# Reading a nanobody interface on a bacterial DUF1330 protein

The target is a bacterial DUF1330 domain-containing protein, possibly a single domain of a longer chain. Its binding site combines a helix, parts of the strands and the loops that adjoin them.

Target sequence: MAAYVMGRVTITDGSWVEDYIPKVQAQVESYGGRYLARNTEIEKLEGSDELPNVAVILEFPSLERAREWYHSAEYQPLLKARQAGSIGNLILLEGL

The binder is a nanobody, with three variable loops (CDR1, CDR2 and CDR3) on a supporting framework.

Starting sequence: EVQLVESGGGLVQAGGSLRLFCAASGFYVSKSMNAWLRQAPGKRREWVALIFPRGTTLYADSVKDRFTISRDNAKNTVSLQMNSLKPEDTAIYFCARIGLNFDFLWGQGTQVTVSS

Predicted structure:
């Protein structure tokens, strides 16, 4: 069953973004995944929480493949760069 | 077709001001994340400023309080006002759209030279 990583990211420092985007794209693809959405124009339909300035949806072939990517040695430097320059909330869930 | 064209670069004395312009076509600057970046001789390209669709702005520490990114939605342009310029600000300045599908759209760049 496919699995999804949904991210709400508020960029606070732009220095990591140019390097992060193409490298993470390639990594996600090498784990069999793809971006379903990445957008900076975000509409609040309801709720009181402040909106992120970037939202993403990743699709992976399984929960296992998503976990393998997220915890992979190759992602960790990029993960640390993103965390240093943003406030992020990422969740992982299995699809239908 | 999608295009960015920078203008407004030149030679300026330290302490002076300069305003860069970036004309966009093929997309709306109001609906994208847009940036100014710069590349000094012998150095890696670095980000300078970001503006988001909702108008929030971010700046690199080295330019904070001296540079202002803004946009004119009617003219579909992004601007960079640079005040209190220093010789260290000498670089080629690039306007960029940071794309949704990993496409970075770049302009050709405009040279800014700050003499001491």
């Amino acid at each position: 069953m496919a699995a999804y990583v949904m991210g709400r990211v508020t960029i606070t420092d732009g220095s990591w973004v140019e390097d992060y985007i193409p490298k993470v794209q390639a990594q996600v693809e090498s784990y069999g995944g793809r971006y379903l959405a990445r957008n900076t124009e975000i509409e609040k339909l309801e709720g009181s929480d402040e909106l992120p300035n970037v939202a993403v949806i990743l699709e992976f072939p399984s929960l296992e493949r998503a976990r393998e990517w997220y915890h992979s040695a190759e992602y960790q430097p990029l993960l640390k760069a993103r965390q240093a320059g943003s406030i992020g909330n990422l969740i992982l869930l299995e699809g239908l | 077709e999608v295009q960015l064209v920078e203008s407004g670069g030149g030679l300026v004395q330290a302490g002076g001001s300069l305003r860069l312009f970036c004309a966009a076509s093929g997309f709306y600057v109001s609906k994208s994340m847009n940036a100014w970046l710069r590349q000094a001789p012998g150095k890696r390209r670095e980000w300078v400023a970001l503006i988001f669709p909702r108008g929030t702005t971010l700046y690199a520490d080295s330019v904070k309080d001296r540079f202002t990114i803004s946009r004119d939605n009617a003219k579909n342009t992004v601007s960079l006002q640079m005040n209190s310029l220093k010789p260290e600000d000498t670089a080629i300045y690039f306007c960029a759209r940071i794309g949704l599908n990993f496409d970075f759209l770049w302009g050709q760049g405009t040279q800014v030279t700050v003499s001491s």

Numbering runs sequentially along each chain and follows no antibody scheme. The structures are models, and every effect on binding comes from a computed interface score rather than an experiment.

At the start, CDR1 and CDR2 cover the target's Ile11, Thr40, Glu41, Leu51 and Asn53. CDR3 reaches the target's Arg38 and Asn39 and, along with the framework, the helix bearing Glu18 and Ile21. Each variant is built on the best design so far, called the baseline, and compared with it. Replacements are always in the binder.

## CDR3 and CDR2 around the target's strands and helix

The replacement L100A, in CDR3, is predicted to be neutral. The binder's Leu100 packs against the target's Asn39, whereas the small alanine only grazes Arg38. A salt bridge from the binder's Lys31 to the target's Glu41 also disappears. Neither contact appears essential, and the baseline stays as it is.

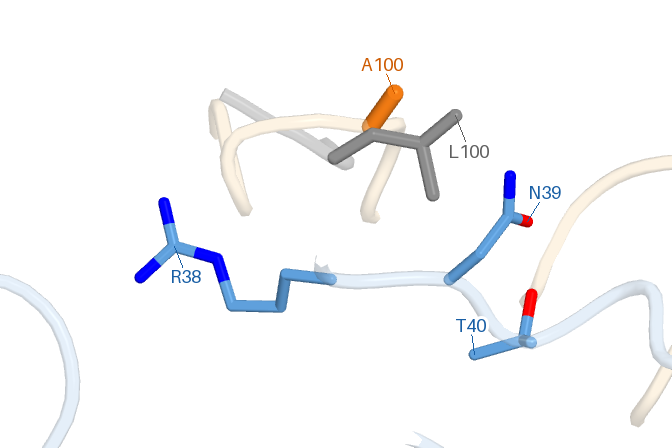
L100A beside the target's Arg38, Asn39 and Thr40, with the old side chain gray, the new one orange and target residues blue. The close-ups each come from a single predicted structure, whose polar contacts are dashed; some don't hold up in repeat predictions, and the text doesn't count them.

R54F, in CDR2, is predicted to diminish binding. The binder's Arg54 lies against the target's Leu51, but phenylalanine settles on Glu41 and Ile42 instead. Arginine combines a flexible hydrocarbon stem with a polar tip, which may suit this loop better than a rigid ring does.

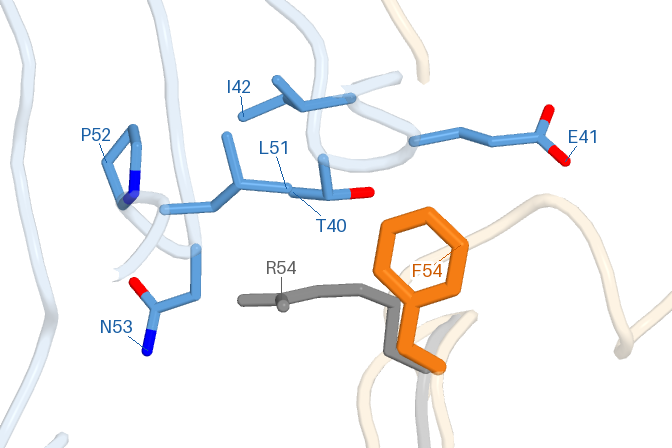
R54F with the target's Glu41, Ile42 and Leu51.

With L58Y in CDR2 and F102I in CDR3 together, the modelled interface deteriorates sharply. In the baseline, the binder's Leu58 rests on the target's Ile11 and Thr12, and its Phe102 on Ile21, Gln25, Tyr35 and Arg38. The variant cannot be placed on the target with confidence, so there are no new contacts to interpret and neither replacement can be singled out.

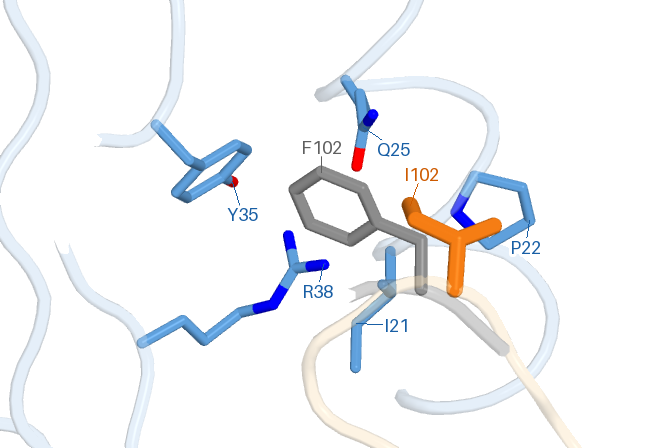
F102I near the target's Ile21, Gln25, Tyr35 and Arg38.

Pairing R54Y with F104Y, in CDR3, gives a variant that is inferior by the score. The binder's Tyr104 keeps the phenylalanine's contacts with Glu18 and Ile21 on the target helix, while its Tyr54 leaves the target's Leu51 for Glu41. The resemblance to R54F points to position 54, though a cost from the added hydroxyl at 104 remains possible.

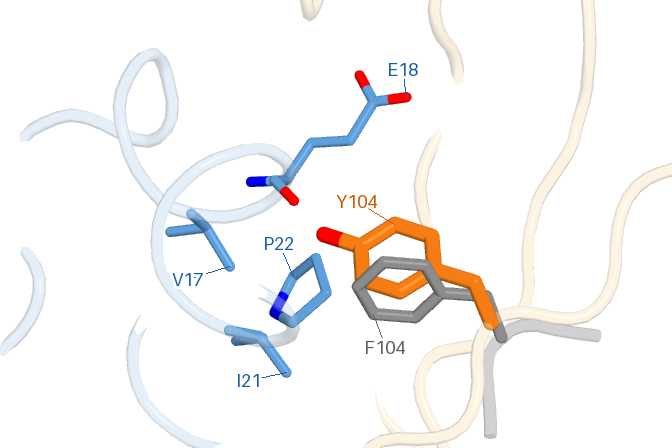
F104Y against the target's Glu18 and Ile21.

F52H, in CDR2, is predicted to be deleterious. The binder's Phe52 packs on the target's Ile11 and Asn53. Histidine keeps Asn53 and forms hydrogen bonds to the backbone of Thr40 and Asn53, but loses Ile11. A polar group must shed water to make such bonds, so they may not repay the loss of hydrophobic packing.

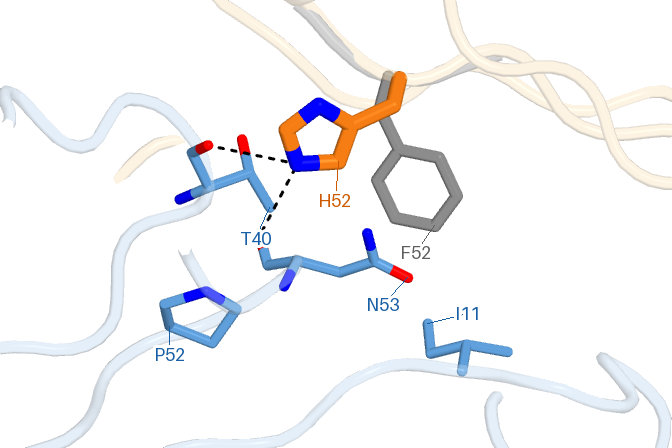
F52H among the target's Ile11, Thr40 and Asn53.

F102W leaves predicted binding essentially unchanged. The larger ring still meets the target's Ile21 and Arg38 but gives up Gln25 and Tyr35. This CDR3 position seems to accept another aromatic side chain without profiting from extra bulk.

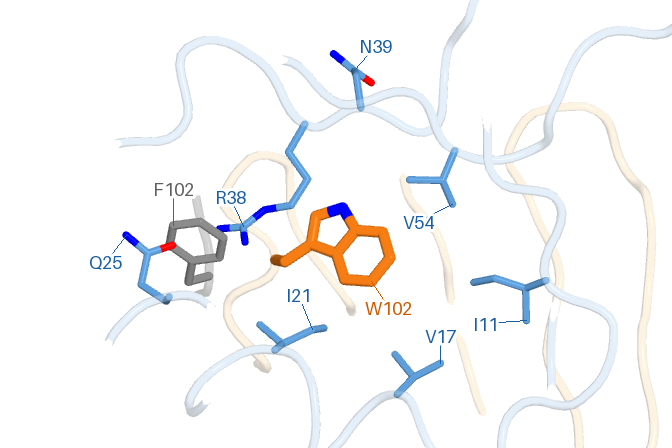
F102W with the target's Ile21, Gln25 and Arg38.

The combination of P53E, in CDR2, and F104I is predicted to diminish binding. The binder's Pro53 sits on the target's Thr40 and Glu41, whereas glutamate stays with Thr40 alone and hydrogen bonds to it. On the target helix, the binder's Ile104 loses Ile21 and scarcely reaches Glu18. Either loss of packing could be responsible.

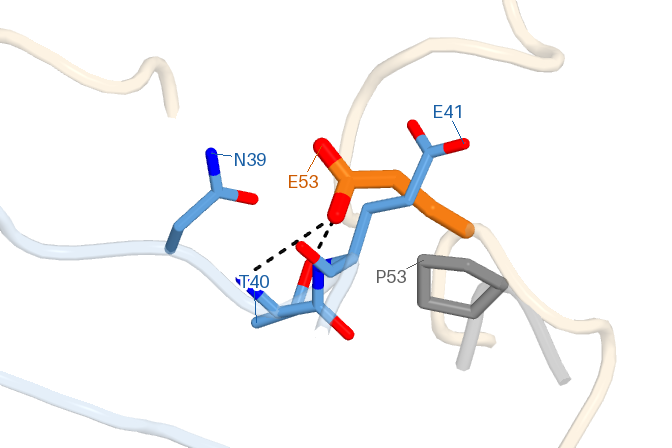
P53E beside the target's Thr40 and Glu41.

## CDR2 and the loops around the target's Thr40 and Asn53

T56Q is predicted to boost binding. The binder's Thr56, in CDR2, has no lasting contact with the target, but the longer glutamine reaches the target's Asn53 and forms a hydrogen bond. Amides pair well because each can both donate and accept, and the gain plausibly comes from adding a bond where the old side chain had no packing to lose.

This variant becomes the baseline. In its model, the binder's Arg54 also hydrogen bonds to the backbone of the target's Pro52, and the binder's Ile98 and Leu100 touch the target only lightly.

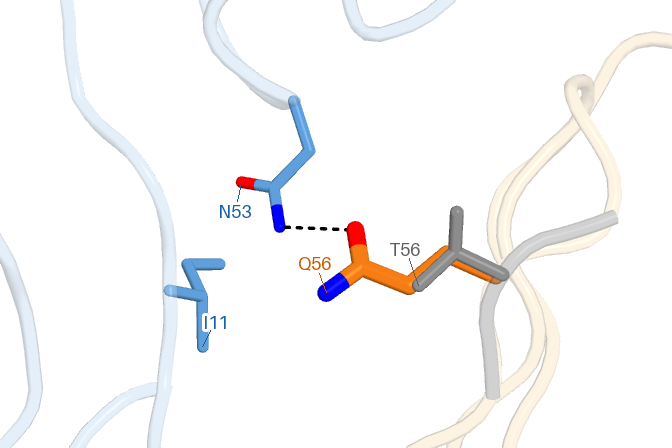
T56Q with the target's Ile11 and Asn53.

Making P53I and R54M together is predicted to be strongly deleterious. The binder's Ile53 retains the target's Glu41 but not Thr40. Its Met54, lacking arginine's hydrogen bond donors, loses the target's Leu51 and Pro52 and merely brushes Thr40 and Glu41. The whole binder shifts, and CDR3 loses packing on the target's Gln25 and Ile21, as well as the backbone hydrogen bond from the binder's Gly99 to the target's Arg38. These CDR2 positions may therefore help seat the rest of the interface.

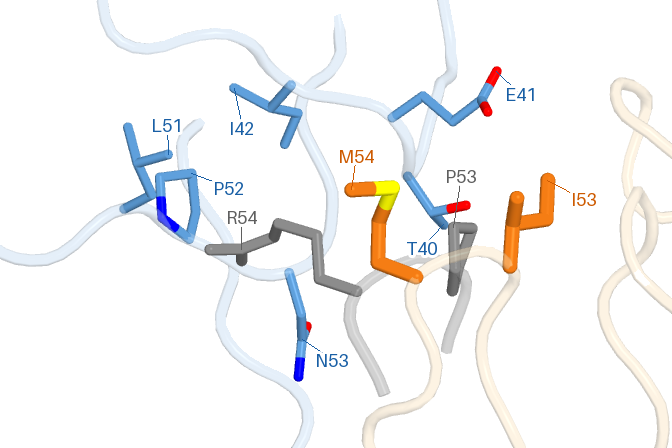
P53I and R54M near the target's Thr40, Glu41, Leu51 and Pro52.

The modelled interface deteriorates with R54W plus L100H. Tryptophan trades the target's Leu51 and Pro52 for Asn53, while histidine packs on Asn39 and Glu41 and makes a backbone-to-backbone hydrogen bond with Thr40. The binder moves, and CDR3 gains further contacts, but the binder's Phe52 loses the target's Ile11 and Thr40, and its Pro53 loses Thr40. The gains in CDR3 apparently fail to offset the disturbance in CDR2.

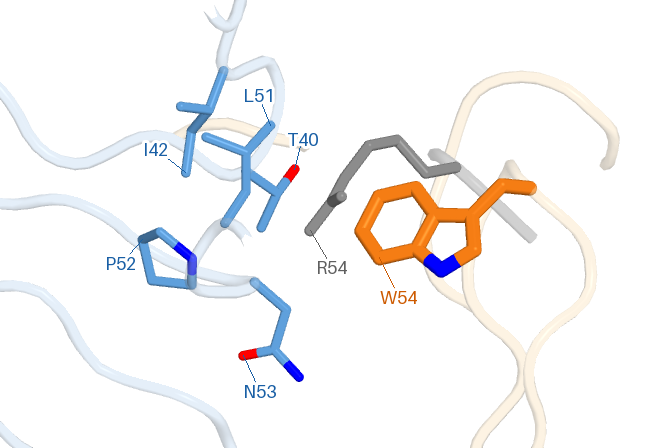
R54W with the target's Leu51, Pro52 and Asn53.

L50V, in CDR2, is predicted to diminish binding greatly. The binder's Leu50 only skims the target's Ile11 and Gly14, and the shorter valine makes no stable contact. CDR3 contacts also change: the binder's Asn101 replaces Gly99 in bonding to the target's Arg38, and its Phe102 exchanges Gln25 for Thr40. So slight a direct contact hardly explains the drop, and leucine may instead support the neighbouring binder side chains.

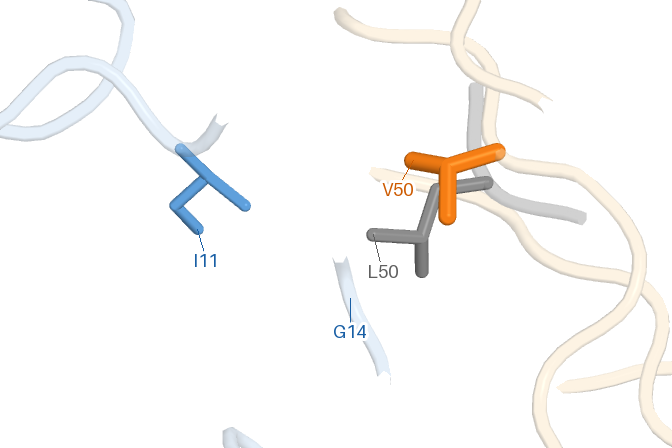
L50V near the target's Ile11 and Gly14.

The CDR3 pair L100E and N101S is predicted to be neutral. The binder's Glu100 packs on the target's Asn39, with no salt bridge to nearby Arg38. Its Ser101 grazes that arginine, where Asn101 had no steady partner, and its Lys31 settles against the target's Glu41. As with L100A, this stretch seems tolerant, and the baseline is retained.

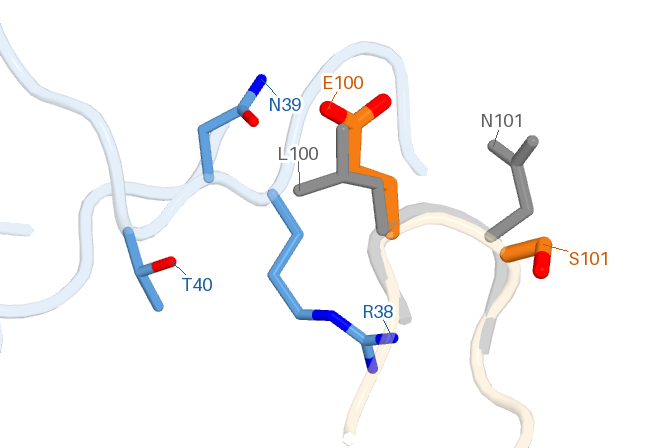
L100E and N101S beside the target's Arg38 and Asn39.

P53D is far inferior by the score. Aspartate keeps proline's packing on the target's Thr40 and Glu41, and adds hydrogen bonds to Thr40 and the Glu41 backbone. However, it also puts a negative charge close to that of Glu41. Repulsion is a likely cost, as is losing the proline ring that restrains the loop. The longer glutamate tried earlier shows no such close charge, which may explain that variant's milder decline.

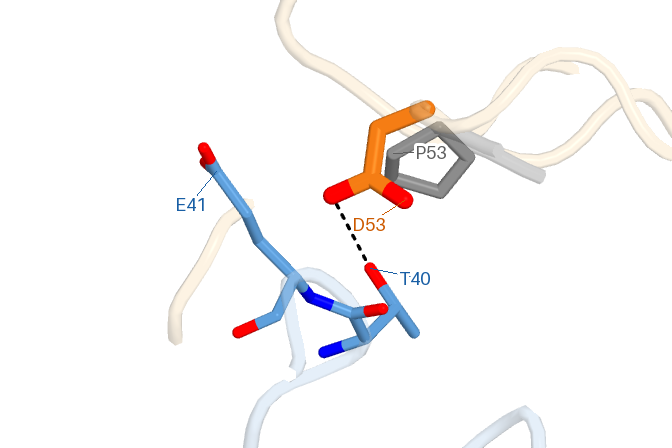
P53D against the target's Thr40 and Glu41.

Together, F102Y and D103N make no appreciable difference to predicted binding. The binder's Tyr102 keeps the target's Gln25 and Tyr35 but loses Arg38, and position 103 has no steady partner as either aspartate or asparagine. The binder's Lys31 again packs on the target's Glu41. Another aromatic ring thus seems acceptable at 102, though the baseline does not change.

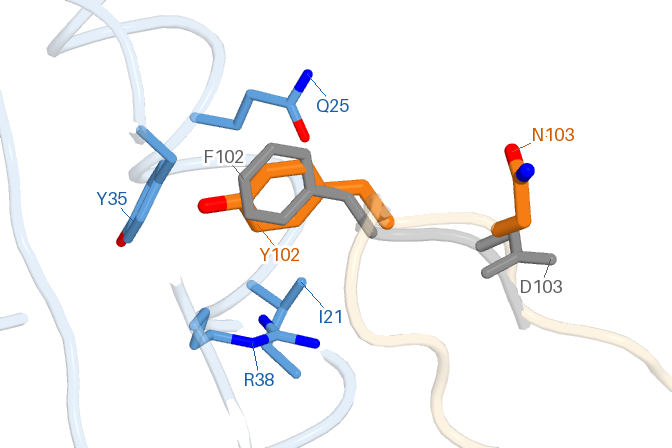
F102Y and D103N with the target's Gln25, Tyr35 and Arg38.

## The surfaces at the target's Ile11 and Glu41

L58M combined with I98L, in CDR3, is predicted to be highly deleterious. Methionine preserves leucine's packing on the target's Ile11 and Thr12. The binder's Leu98 loses isoleucine's faint touch on the target's Val17 and Ile21, while its Lys31 gains packing on Glu41. These small contact changes do not account for so large a decline.

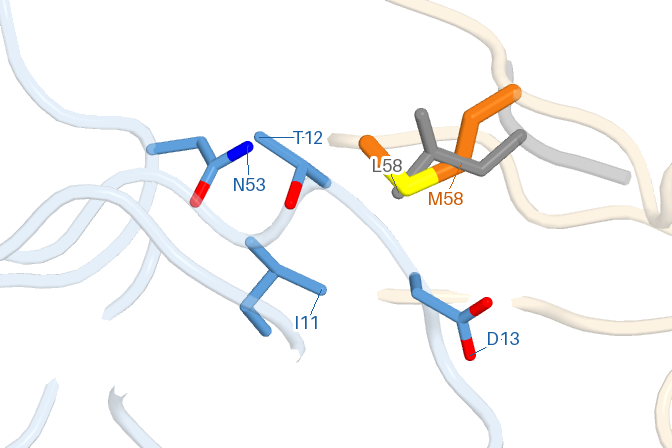
L58M over the target's Ile11 and Thr12.

With L58N and F104M, the modelled interface deteriorates severely. The polar asparagine keeps the target's Thr12 but loses hydrophobic Ile11, and methionine loses Ile21 and only just reaches Glu18. The binder's Arg45 also loses its salt bridge to the target's Glu18, its Trp47 leaves Asp13, and its Pro53 leaves Glu41. Loosening two separate hydrophobic contacts may unsettle the surface between them.

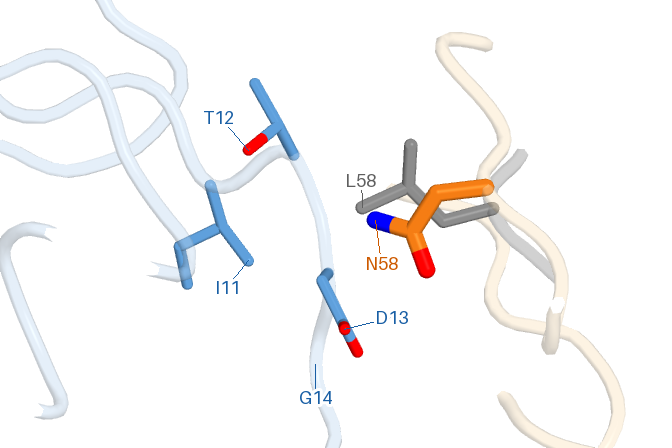
L58N near the target's Ile11, Thr12 and Asp13.

The pair L50G and R54K is predicted to diminish binding sharply. Glycine removes the side chain that skimmed the target's Ile11 and Gly14. Lysine keeps the positive charge but loses the target's Leu51 and Pro52, only grazing Ile42. Elsewhere, the binder's Met33 leaves the target's Thr40 and its Leu58 leaves Thr12, while CDR3 contacts rearrange. Charge alone does not reproduce arginine's contacts, although L50V suggests that shortening position 50 could explain the decline by itself.

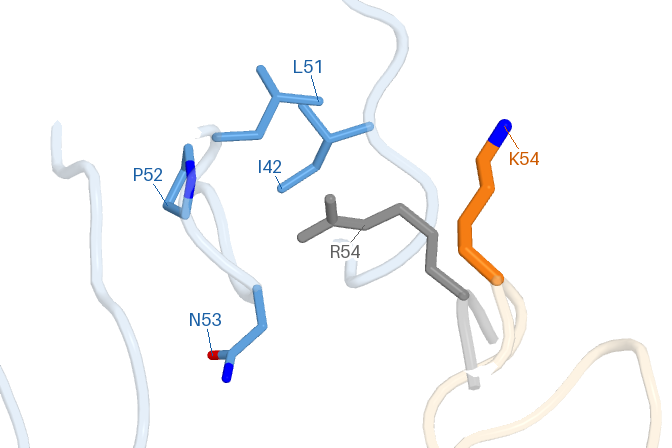
R54K with the target's Ile42, Leu51 and Pro52.

F52H, now on the baseline carrying Gln56, is again inferior by the score. Histidine bonds to the backbone of the target's Thr40 and Asn53 as before, but gives up phenylalanine's packing on Ile11 and Thr40. Other contacts come and go, with the binder's Gly99 losing its bond to the target's Arg38. Agreement across both backgrounds strengthens the inference that this spot prefers a nonpolar ring.

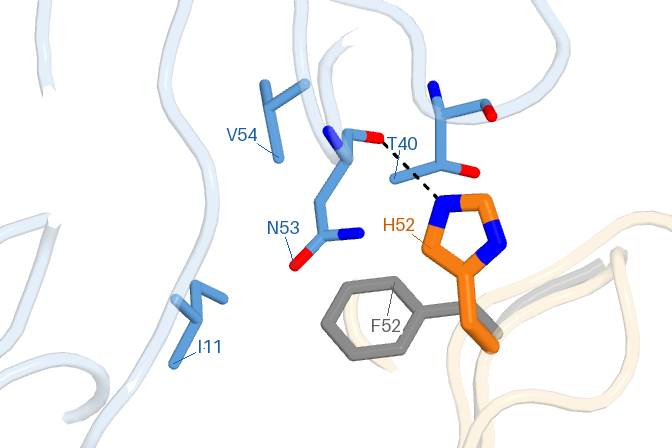
F52H with the target's Ile11, Thr40 and Asn53.

K31R, in CDR1, together with I98L is predicted to be beneficial, and this variant becomes the baseline. The binder's Lys31 only brushes the target's Glu41, whereas arginine packs against it. Leu98 in the binder again has no steady contact, dropping isoleucine's light touch on the target's Val17 and Ile21. Arginine's broad, positive tip is a plausible match for glutamate, but no salt bridge is seen and neither replacement is tested alone. Since I98L is compatible with a gain here, the earlier decline more likely involves L58M or that particular pairing.

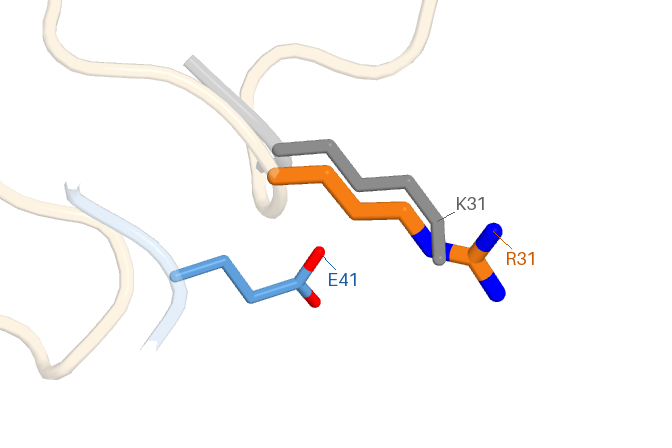
K31R beside the target's Glu41.

## The whole interface

The best design overall carries K31R, T56Q and I98L. It is superior to the starting design by the score, and its interface is modelled with confidence.

Final sequence: EVQLVESGGGLVQAGGSLRLFCAASGFYVSRSMNAWLRQAPGKRREWVALIFPRGQTLYADSVKDRFTISRDNAKNTVSLQMNSLKPEDTAIYFCARLGLNFDFLWGQGTQVTVSS

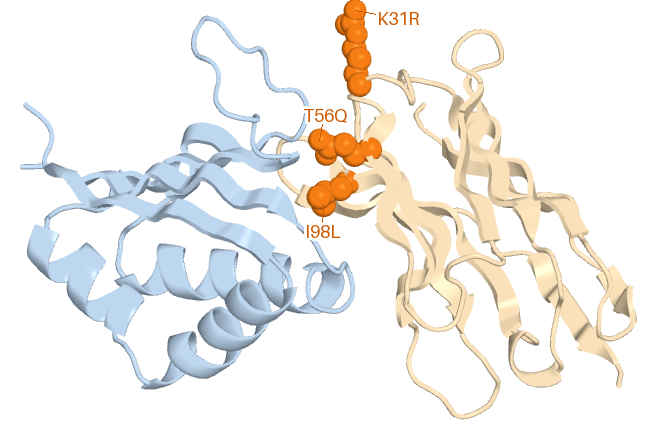
The final complex, with the target pale blue, the binder pale orange and the side chains that differ from the start as orange spheres.

The predictions favor hydrophobic cover for the target's Ile11, supplied by the binder's Phe52 and Leu58, with full-length Leu50 close by. Position 58 is changed only in pairs, so its preference is less certain. At the target's Thr40 and Glu41 they favor the binder's compact, uncharged Pro53, with Met33 on Thr40 and, more tentatively, Arg31 on Glu41. The target's Leu51 is best served by the binder's Arg54, and its Asn53 by a polar side chain long enough to reach it, such as Gln56.

On the other side of the site, the predictions favor keeping the binder's Phe104 on the target's Ile21, though this too rests on paired replacements, and an aromatic ring at 102 near Arg38. The framework, never varied here, supplies Arg45 and Trp106 to the target's Glu18 and Trp47 to the loop from Asp13 to Ser15. Binder positions 100, 101 and 103 appear to allow some latitude.

The changes to avoid, by these predictions, are an acidic side chain at binder position 53, a shorter one at 50, an aromatic one at 54, and the exchange of packing on the target's Ile11 for hydrogen bonds.